Side-chain substitutions in a minibinder for an HTH asnC-type domain-containing protein

The target is an HTH asnC-type domain-containing protein, or possibly one domain of it: MGTDKLDKTDLQLLRVLQQNARMTTKELAQEVNLSTTPVFERLKRLERDGIIKKYIAILDAEKLNQGFTVFCQVKLKQMNRDIARNFVDVIKGVPEVSECYNISGNYDYLLKVHATDLRAYQSFVINTLGGIESLGSIESTFVMEEIKQSYGLYF

The starting binder has 71 residues: MSKRGRRERGIRKTRRWMDKNMGPMYDEFQAAWEKIKAKGYSNLSEKEQKKYKRIMDQELVYDFEEIEKLN

The predicted pose of the binder on its target:
């Protein structure tokens, strides 16, 4: 695929963008000692090939009163392909859940859930998760302190 | 009553029970979380760390199948 053809300039552009995606094509061109046209073409290729998936702003959850973070392990009543697909489709539409992973071990899925406080989280569990018929049980693990959260990749 | 109806009724009963019986625990949990948030867990004294961790270690397991069976 296109990923096995990344050169040093592509990698440098990616490193710079991970630090500041608001840099203009002109500024990026200066960073890699190229004119703007080849930089623009490289960026378009990196986006087209899916190396750059999307651009988003990273928000401070505490300042938005959403700093209560819970990792929620989910066990489904039964596991089969149709039940799993339905659960996944439902979870994709649940805004309180920012991440969902199919995991090994005694549980089937791991969710990252954001709430205002414990009462809001409990309401979410009872009303939102409890409305999902395929869901058998959950176990909540409360984040006491965020030590490190890196959005960039090291390469 | 359908399985879904029993589940919904059981969920409402569970919520009412928790509201009635766990109010002081919610308040204690919330106070601990606010202290941790304000200061940072790693910056608390060892005594405070033990206290607040114990308060926050309450297990919040919901077994929806058991809720359905009880209702």
């Amino acid at each position: 695929m296109g990923t096995d053809k990344l050169d040093k300039t592509d990698l440098q552009l990616l490193r710079v963008l991970q630090q500041n995606a608001r840099m203009t094509t002109k500024e990026l061109a200066q960073e890699v000692n190229l004119s703007t046209t080849p930089v623009f073409e490289r960026l378009k290729r990196l986006e087209r090939d899916g190396i750059i998936k999307k651009y988003i702003a990273i928000l401070d959850a505490e300042k938005l009163n959403q700093g209560f973070t819970v990792f929620c392990q989910v066990k489904l009543k039964q596991m089969n392909r149709d039940i799993a697909r339905n659960f996944v489709d439902v979870i994709k539409g649940v805004p309180e859940v920012s991440e969902c992973y199919n995991i090994s071990g005694n549980y089937d899925y791991l969710l990252k859930v954001h709430a205002t406080d414990l009462r809001a989280y409990q309401s979410f569990v009872i009303n939102t998760l409890g409305g999902i018929e395929s869901l058998g049980s959950i176990e909540s693990t409360f984040v006491m302190e965020e030590i490190k959260q890196s959005y960039g990749l090291y390469f | 009553m359908s399985k879904r109806g029993r589940r919904e009724r059981g969920i409402r009963k569970t919520r009412r029970w928790m509201d009635k019986n766990m109010g002081p625990m919610y308040d204690e949990f919330q106070a601990a979380w606010e202290k941790i948030k304000a200061k940072g867990y790693s910056n608390l004294s060892e005594k405070e760390q033990k206290k607040y961790k114990r308060i926050m270690d309450q297990e919040l397991v919901y077994d929806f199948e058991e809720i359905e069976k009880l209702n």

The site on the target includes a helical stretch from L118 to G131, a strand running from G136 to F142, and a neighboring patch around F68 and M144. The binder lays its long first helix against the helical stretch and pairs its own short strand with the target's strand. All structures here are computed, and each change in binding reflects how a prediction rates the interface, with nothing measured. Each variant is made from the best design so far, called the parent, and compared with it.

The first variant is L60F/D63A, in the binder's strand, where L60 rests on target F142 and D63 on target S137. Predicted binding is essentially unchanged, and the starting design remains the parent. F60 keeps the contact with target F142, while A63 only grazes target G136 and S137. Unless the two effects cancel, neither substitution matters much in this setting.

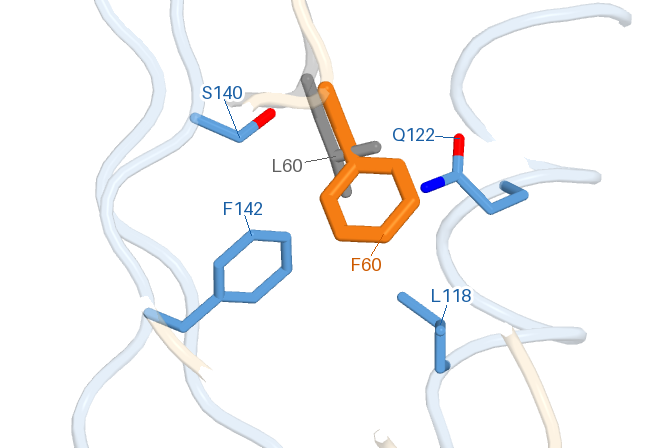
L60F, with the old side chain in gray, the new one in orange, and target L118, Q122, S140 and F142 in blue. In every panel, a dashed line is a polar contact in that particular model; some don't hold up in repeat predictions, and the text doesn't count them.

Y26I replaces a tyrosine of the first helix that lies against target L118, R119 and Q122. Predicted binding is greatly improved, and this variant becomes the parent. I26 touches only target L118. Farther away, binder R6 forms a salt bridge with target E133, and binder R7 shifts its hydrogen bonding to the backbone of target N127. A compact hydrophobic side chain probably suits the target's leucine better than a long aromatic one, and may let the whole helix settle differently.

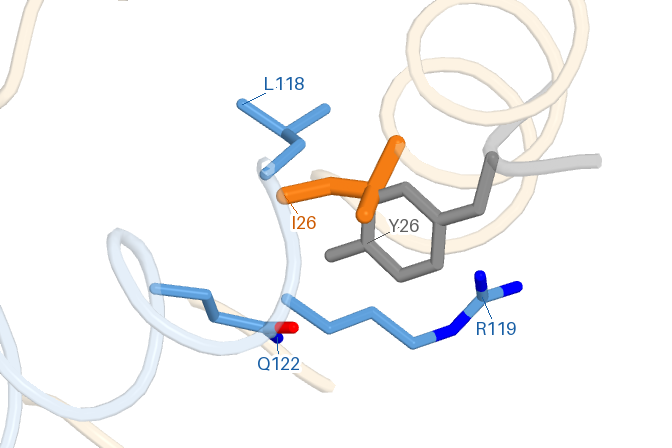
Y26I beside target L118, R119 and Q122.

In the same helix, M18L changes a methionine that spans target Q122, V125 and I126. The substitution reduces predicted binding and is not kept. Of those target residues, the leucine reaches only I126. Methionine is unbranched and flexible, so it can likely spread along this surface in a way that the shorter, branched leucine cannot.

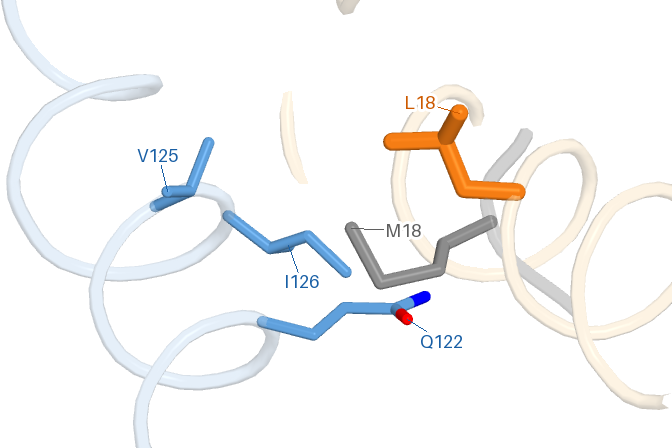
M18L with target Q122, V125 and I126.

R7P lies near the start of the first helix, where the arginine hydrogen bonds to the backbone of target N127 and leans on target G131. Predicted binding is reduced, so R7 stays. Proline makes no lasting contact with the target, and binder I11 and T14 also lose contacts. The missing arginine interactions may be responsible, as may proline's tendency to distort a helix.

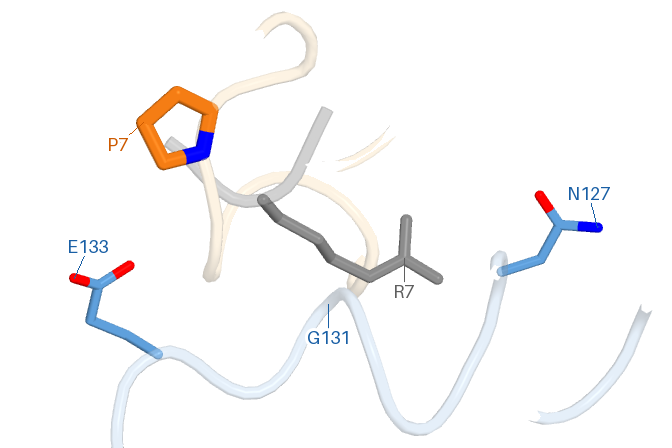
R7P near target N127, G131 and E133.

T14M lengthens a first-helix side chain that sits against target V125, I126 and G130. This variant has reduced predicted binding and is set aside. The methionine touches the same target residues, so the contacts do not explain the result. One possibility is that the closely apposed helices leave comfortable room only for a small residue.

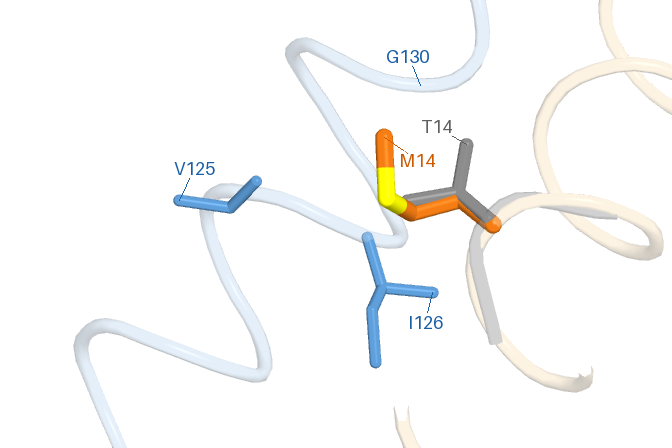
T14M facing target V125, I126 and G130.

Q30D/K37Y alters the later part of the first helix. Q30 contacts target D117 and R119 and hydrogen bonds to the backbone of target L118 and R119, while K37 just brushes target N65. Predicted binding is about the same, and the parent stands. D30 preserves the backbone hydrogen bonds but brings a negative charge close to target D117, and Y37 hydrogen bonds to the backbone of target E62. A cost and a gain may offset each other, or both may be small.

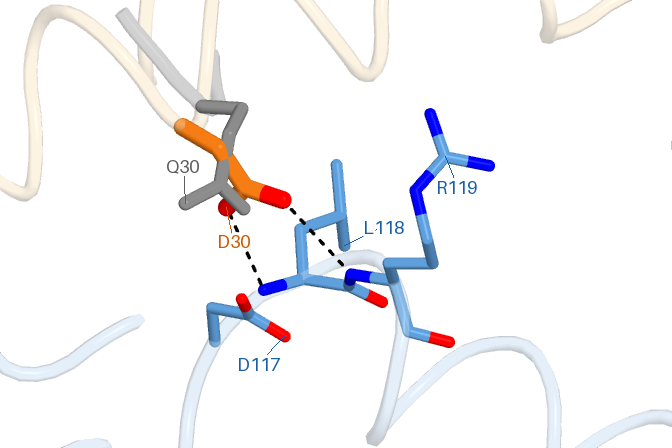
Q30D alongside target D117, L118 and R119.

G10L adds a side chain to the first helix where glycine has only marginal contact with target G130. There is no appreciable change in predicted binding, and glycine is retained. L10 reaches target E133, but binder T14 and M18 lose touch with target V125. The leucine seems to redistribute contacts without improving the overall fit.

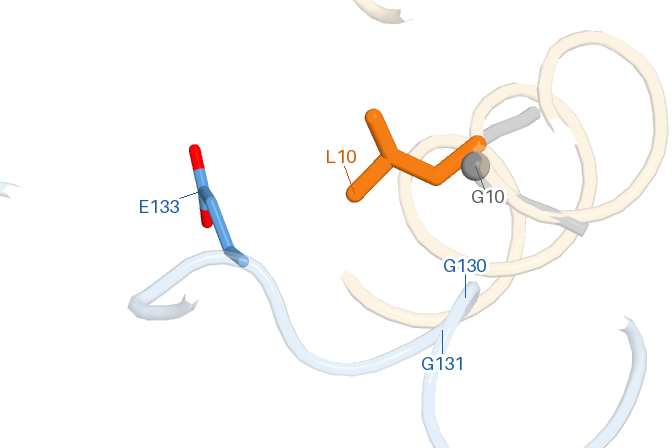
G10L with target G130, G131 and E133.

I26V/Q58R shortens the isoleucine resting on target L118 and changes a loop glutamine that has no stable contact with the target. Predicted binding holds level, so neither substitution is carried forward. V26 touches target L118 and R119, and R58 remains unengaged. This fits the idea that binder position 26 accepts compact aliphatic side chains of slightly different sizes.

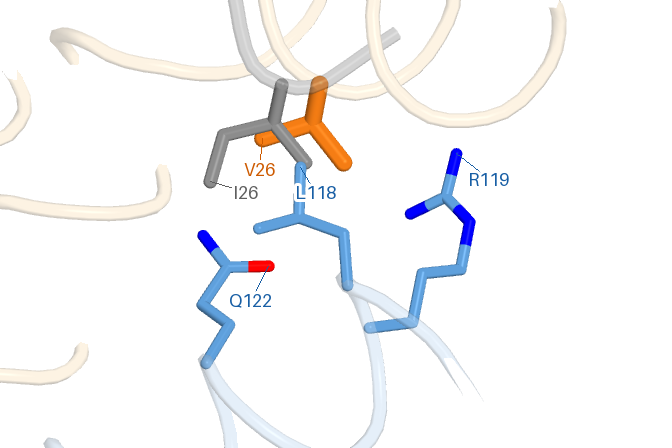
I26V beside target L118, R119 and Q122.

W33V replaces a first-helix tryptophan that covers target G67 and F68. Predicted binding is reduced, and the tryptophan stays. Valine still meets target F68 but no longer reaches target G67. Glycine leaves its backbone exposed, and a broad, flat ring probably covers such a surface better than a short side chain can.

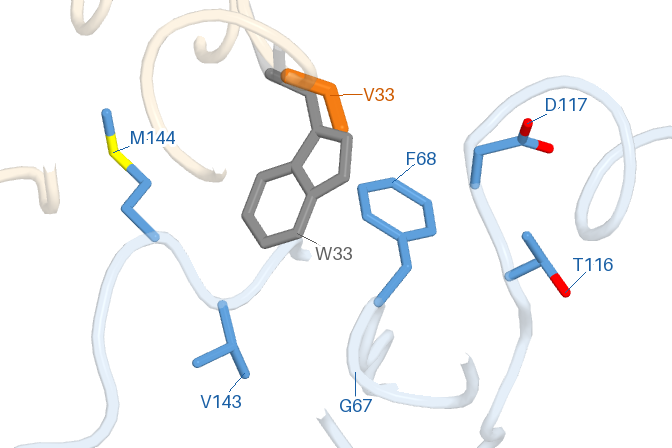
W33V among target G67, F68, T116, D117, V143 and M144.

G10M/L60F combines a helix substitution with one in the strand. G10 grazes target G130, while L60 lies on target F142 and pairs its backbone with target S140. Predicted binding is improved, and both substitutions join Y26I in the new parent. M10 still makes only slight contact, whereas F60 keeps the leucine's interactions and adds target L118. Fuller hydrophobic packing by the ring is a plausible cause. However, neither substitution is tested alone, and L60F/D63A brought no gain in the starting design, so the credit belongs to the pair.

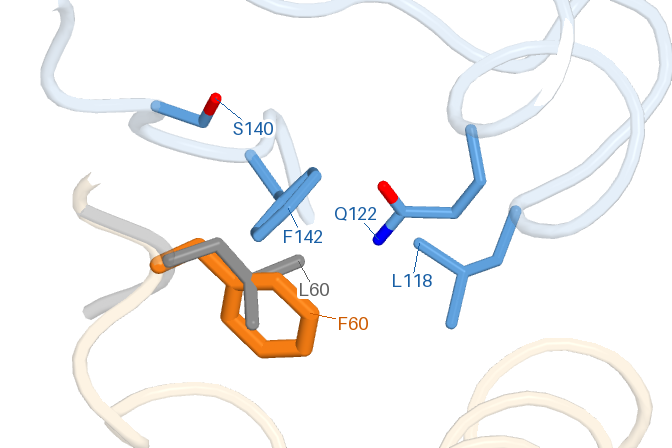
L60F with target L118, Q122, S140 and F142.

Y62V changes a strand tyrosine that hydrogen bonds to target Q122, contacts target Q122, V125 and I138, and pairs its backbone with that of I138. The result is a large improvement in predicted binding, and the variant becomes the parent. Valine retains only the packing and backbone pairing with target I138, while binder M18 gains contact with target V125. Valine favors strand geometry, and removing the ring may relieve crowding between the binder's helix and strand. A side chain that touches more of the target does not necessarily fit it better.

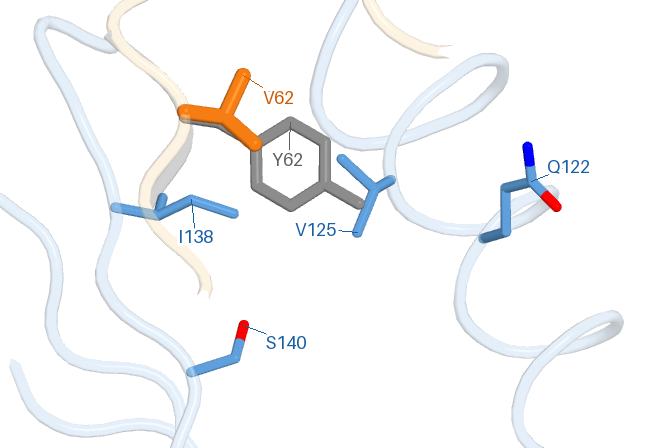
Y62V near target Q122, V125, I138 and S140.

At the same position, V62W puts tryptophan in place of the valine seated on target I138. Predicted binding is greatly reduced, and V62 is kept. The tryptophan maintains the backbone pairing and extends to target V125, while binder M18 loses its contact with that residue. Together with the tyrosine result, this suggests that the space is too tight for a bulky aromatic ring.

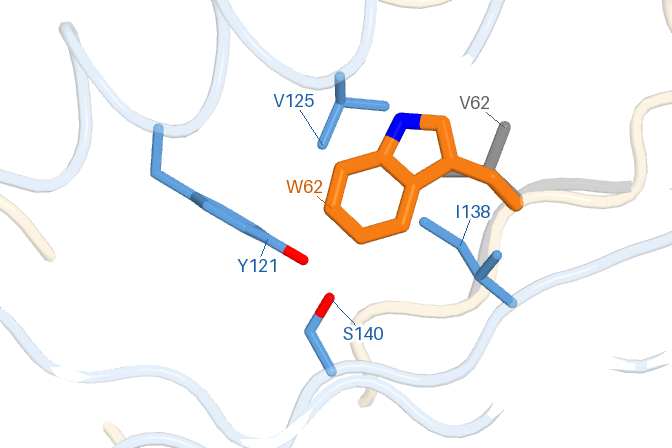
V62W with target Y121, V125, I138 and S140.

D63T/E68Q removes two negative charges from the binder. D63, in the strand, touches target S137, and E68, in the third helix, forms a salt bridge with target K77. Predicted binding is little changed, and the parent is retained. T63 keeps its contact, but Q68 scarcely reaches the lysine. The salt bridge appears to contribute little, as is common for charge pairs exposed to water.

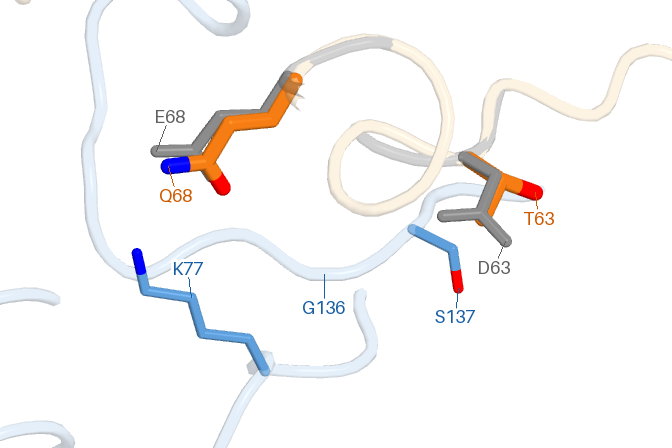
D63T and E68Q beside target K77, G136 and S137.

In the binder's second helix, Y52R replaces a tyrosine that only skims target M144. Predicted binding stays much as it was, and the substitution is not adopted. The arginine makes equally slight contact, so the position is probably too peripheral for this change in chemistry to matter.

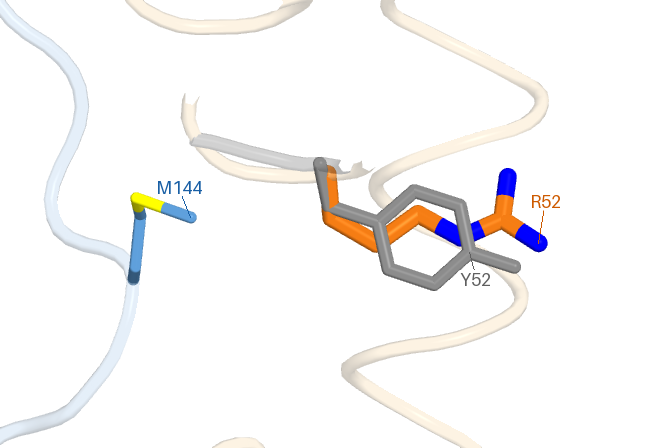
Y52R near target M144.

F29Y/S42D alters a first-helix phenylalanine lying against target L118 and F142, and a loop serine that hydrogen bonds to target E145. The pair leaves predicted binding effectively unchanged and is not carried forward. Y29 preserves the ring's contacts, while D42 loses the hydrogen bond and places its charge near the target glutamate. The added hydroxyl seems to be tolerated, and the loop's hydrogen bond seems dispensable.

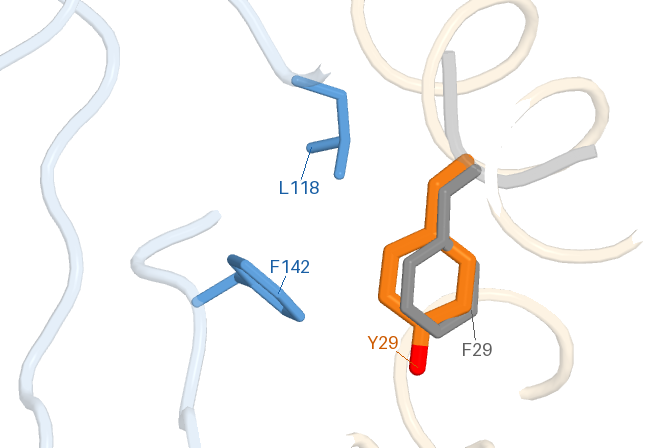
F29Y against target L118 and F142.

V62L lengthens the strand valine that packs against target I138 and pairs with its backbone. Predicted binding is comparable to that of the parent, which keeps valine. Leucine retains these interactions and also touches target V125. Since tyrosine and tryptophan touch that residue too, their penalty more likely comes from the size and rigidity of the rings than from the contact itself.

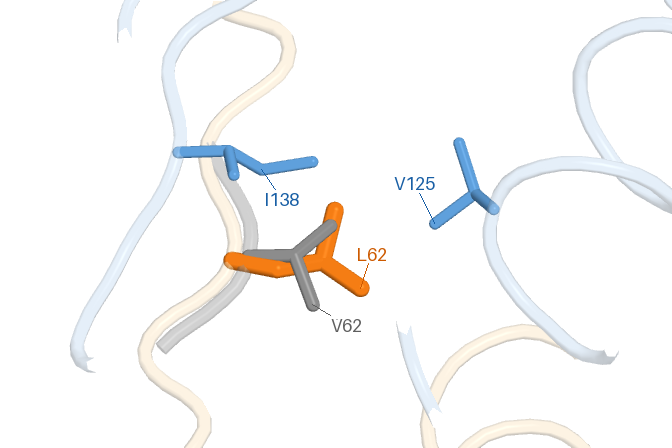
V62L with target V125 and I138.

N21Y/V62L again replaces the valine on target I138, now together with a binder asparagine that has no persistent target contact. No real difference in predicted binding results, and the parent stays. L62 again touches target V125 and I138, while Y21 finds no steady partner on the target. A larger side chain presumably offers little where it does not engage the site.

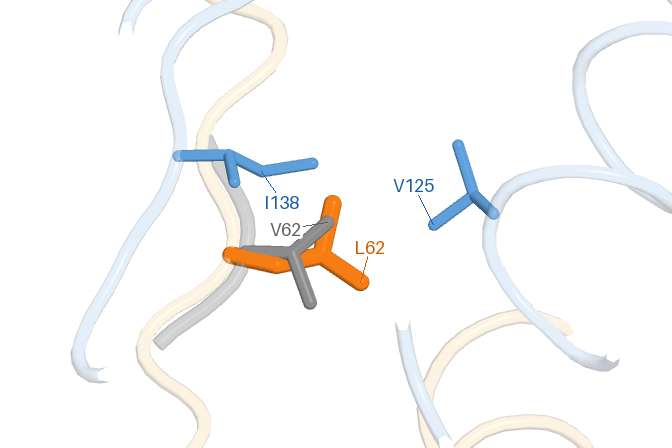
V62L in the N21Y/V62L variant, beside target V125 and I138.

The best design overall carries G10M/Y26I/L60F/Y62V. Its predicted binding is greatly improved over the start, and its interface is modelled with confidence. Its sequence is: MSKRGRRERMIRKTRRWMDKNMGPMIDEFQAAWEKIKAKGYSNLSEKEQKKYKRIMDQEFVVDFEEIEKLN

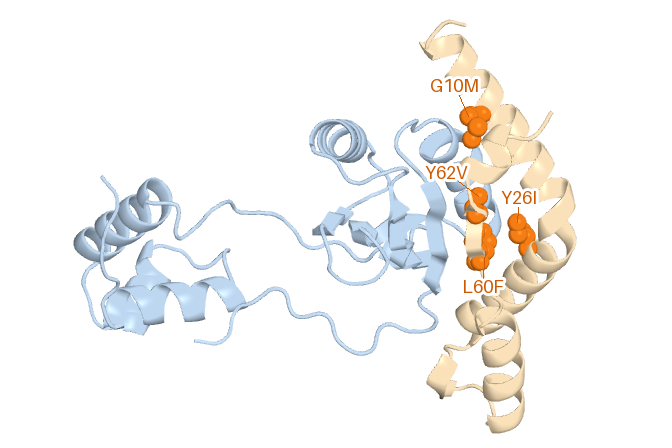
The whole final complex, with the target in pale blue, the binder in pale orange, and the side chains that differ from the start as orange spheres.

For this target, the predictions favor a helix fitted closely against the helical stretch, together with a short segment whose backbone pairs with target G136, I138 and S140. The largest predicted gains come from compact aliphatic side chains: isoleucine at binder position 26, against target L118, and valine at binder position 62, against target I138. Valine appears to serve about as well at the former, and leucine at the latter. Binder F60, on target F142, is favored in combination with binder M10, although their separate contributions are unknown.

Along the binder's first helix, the predictions favor keeping R7 to hydrogen bond with the target backbone, the small T14 and flexible M18 near target V125 and I126, and the broad ring of W33 over target G67 and F68. Binder positions 21, 42, 52, 58, 63 and 68 appear tolerant of the substitutions tried. The binder residues to avoid, by these predictions, are tyrosine at 26 and tyrosine or tryptophan at 62 above all, followed by proline at 7, methionine at 14, leucine at 18 and valine at 33.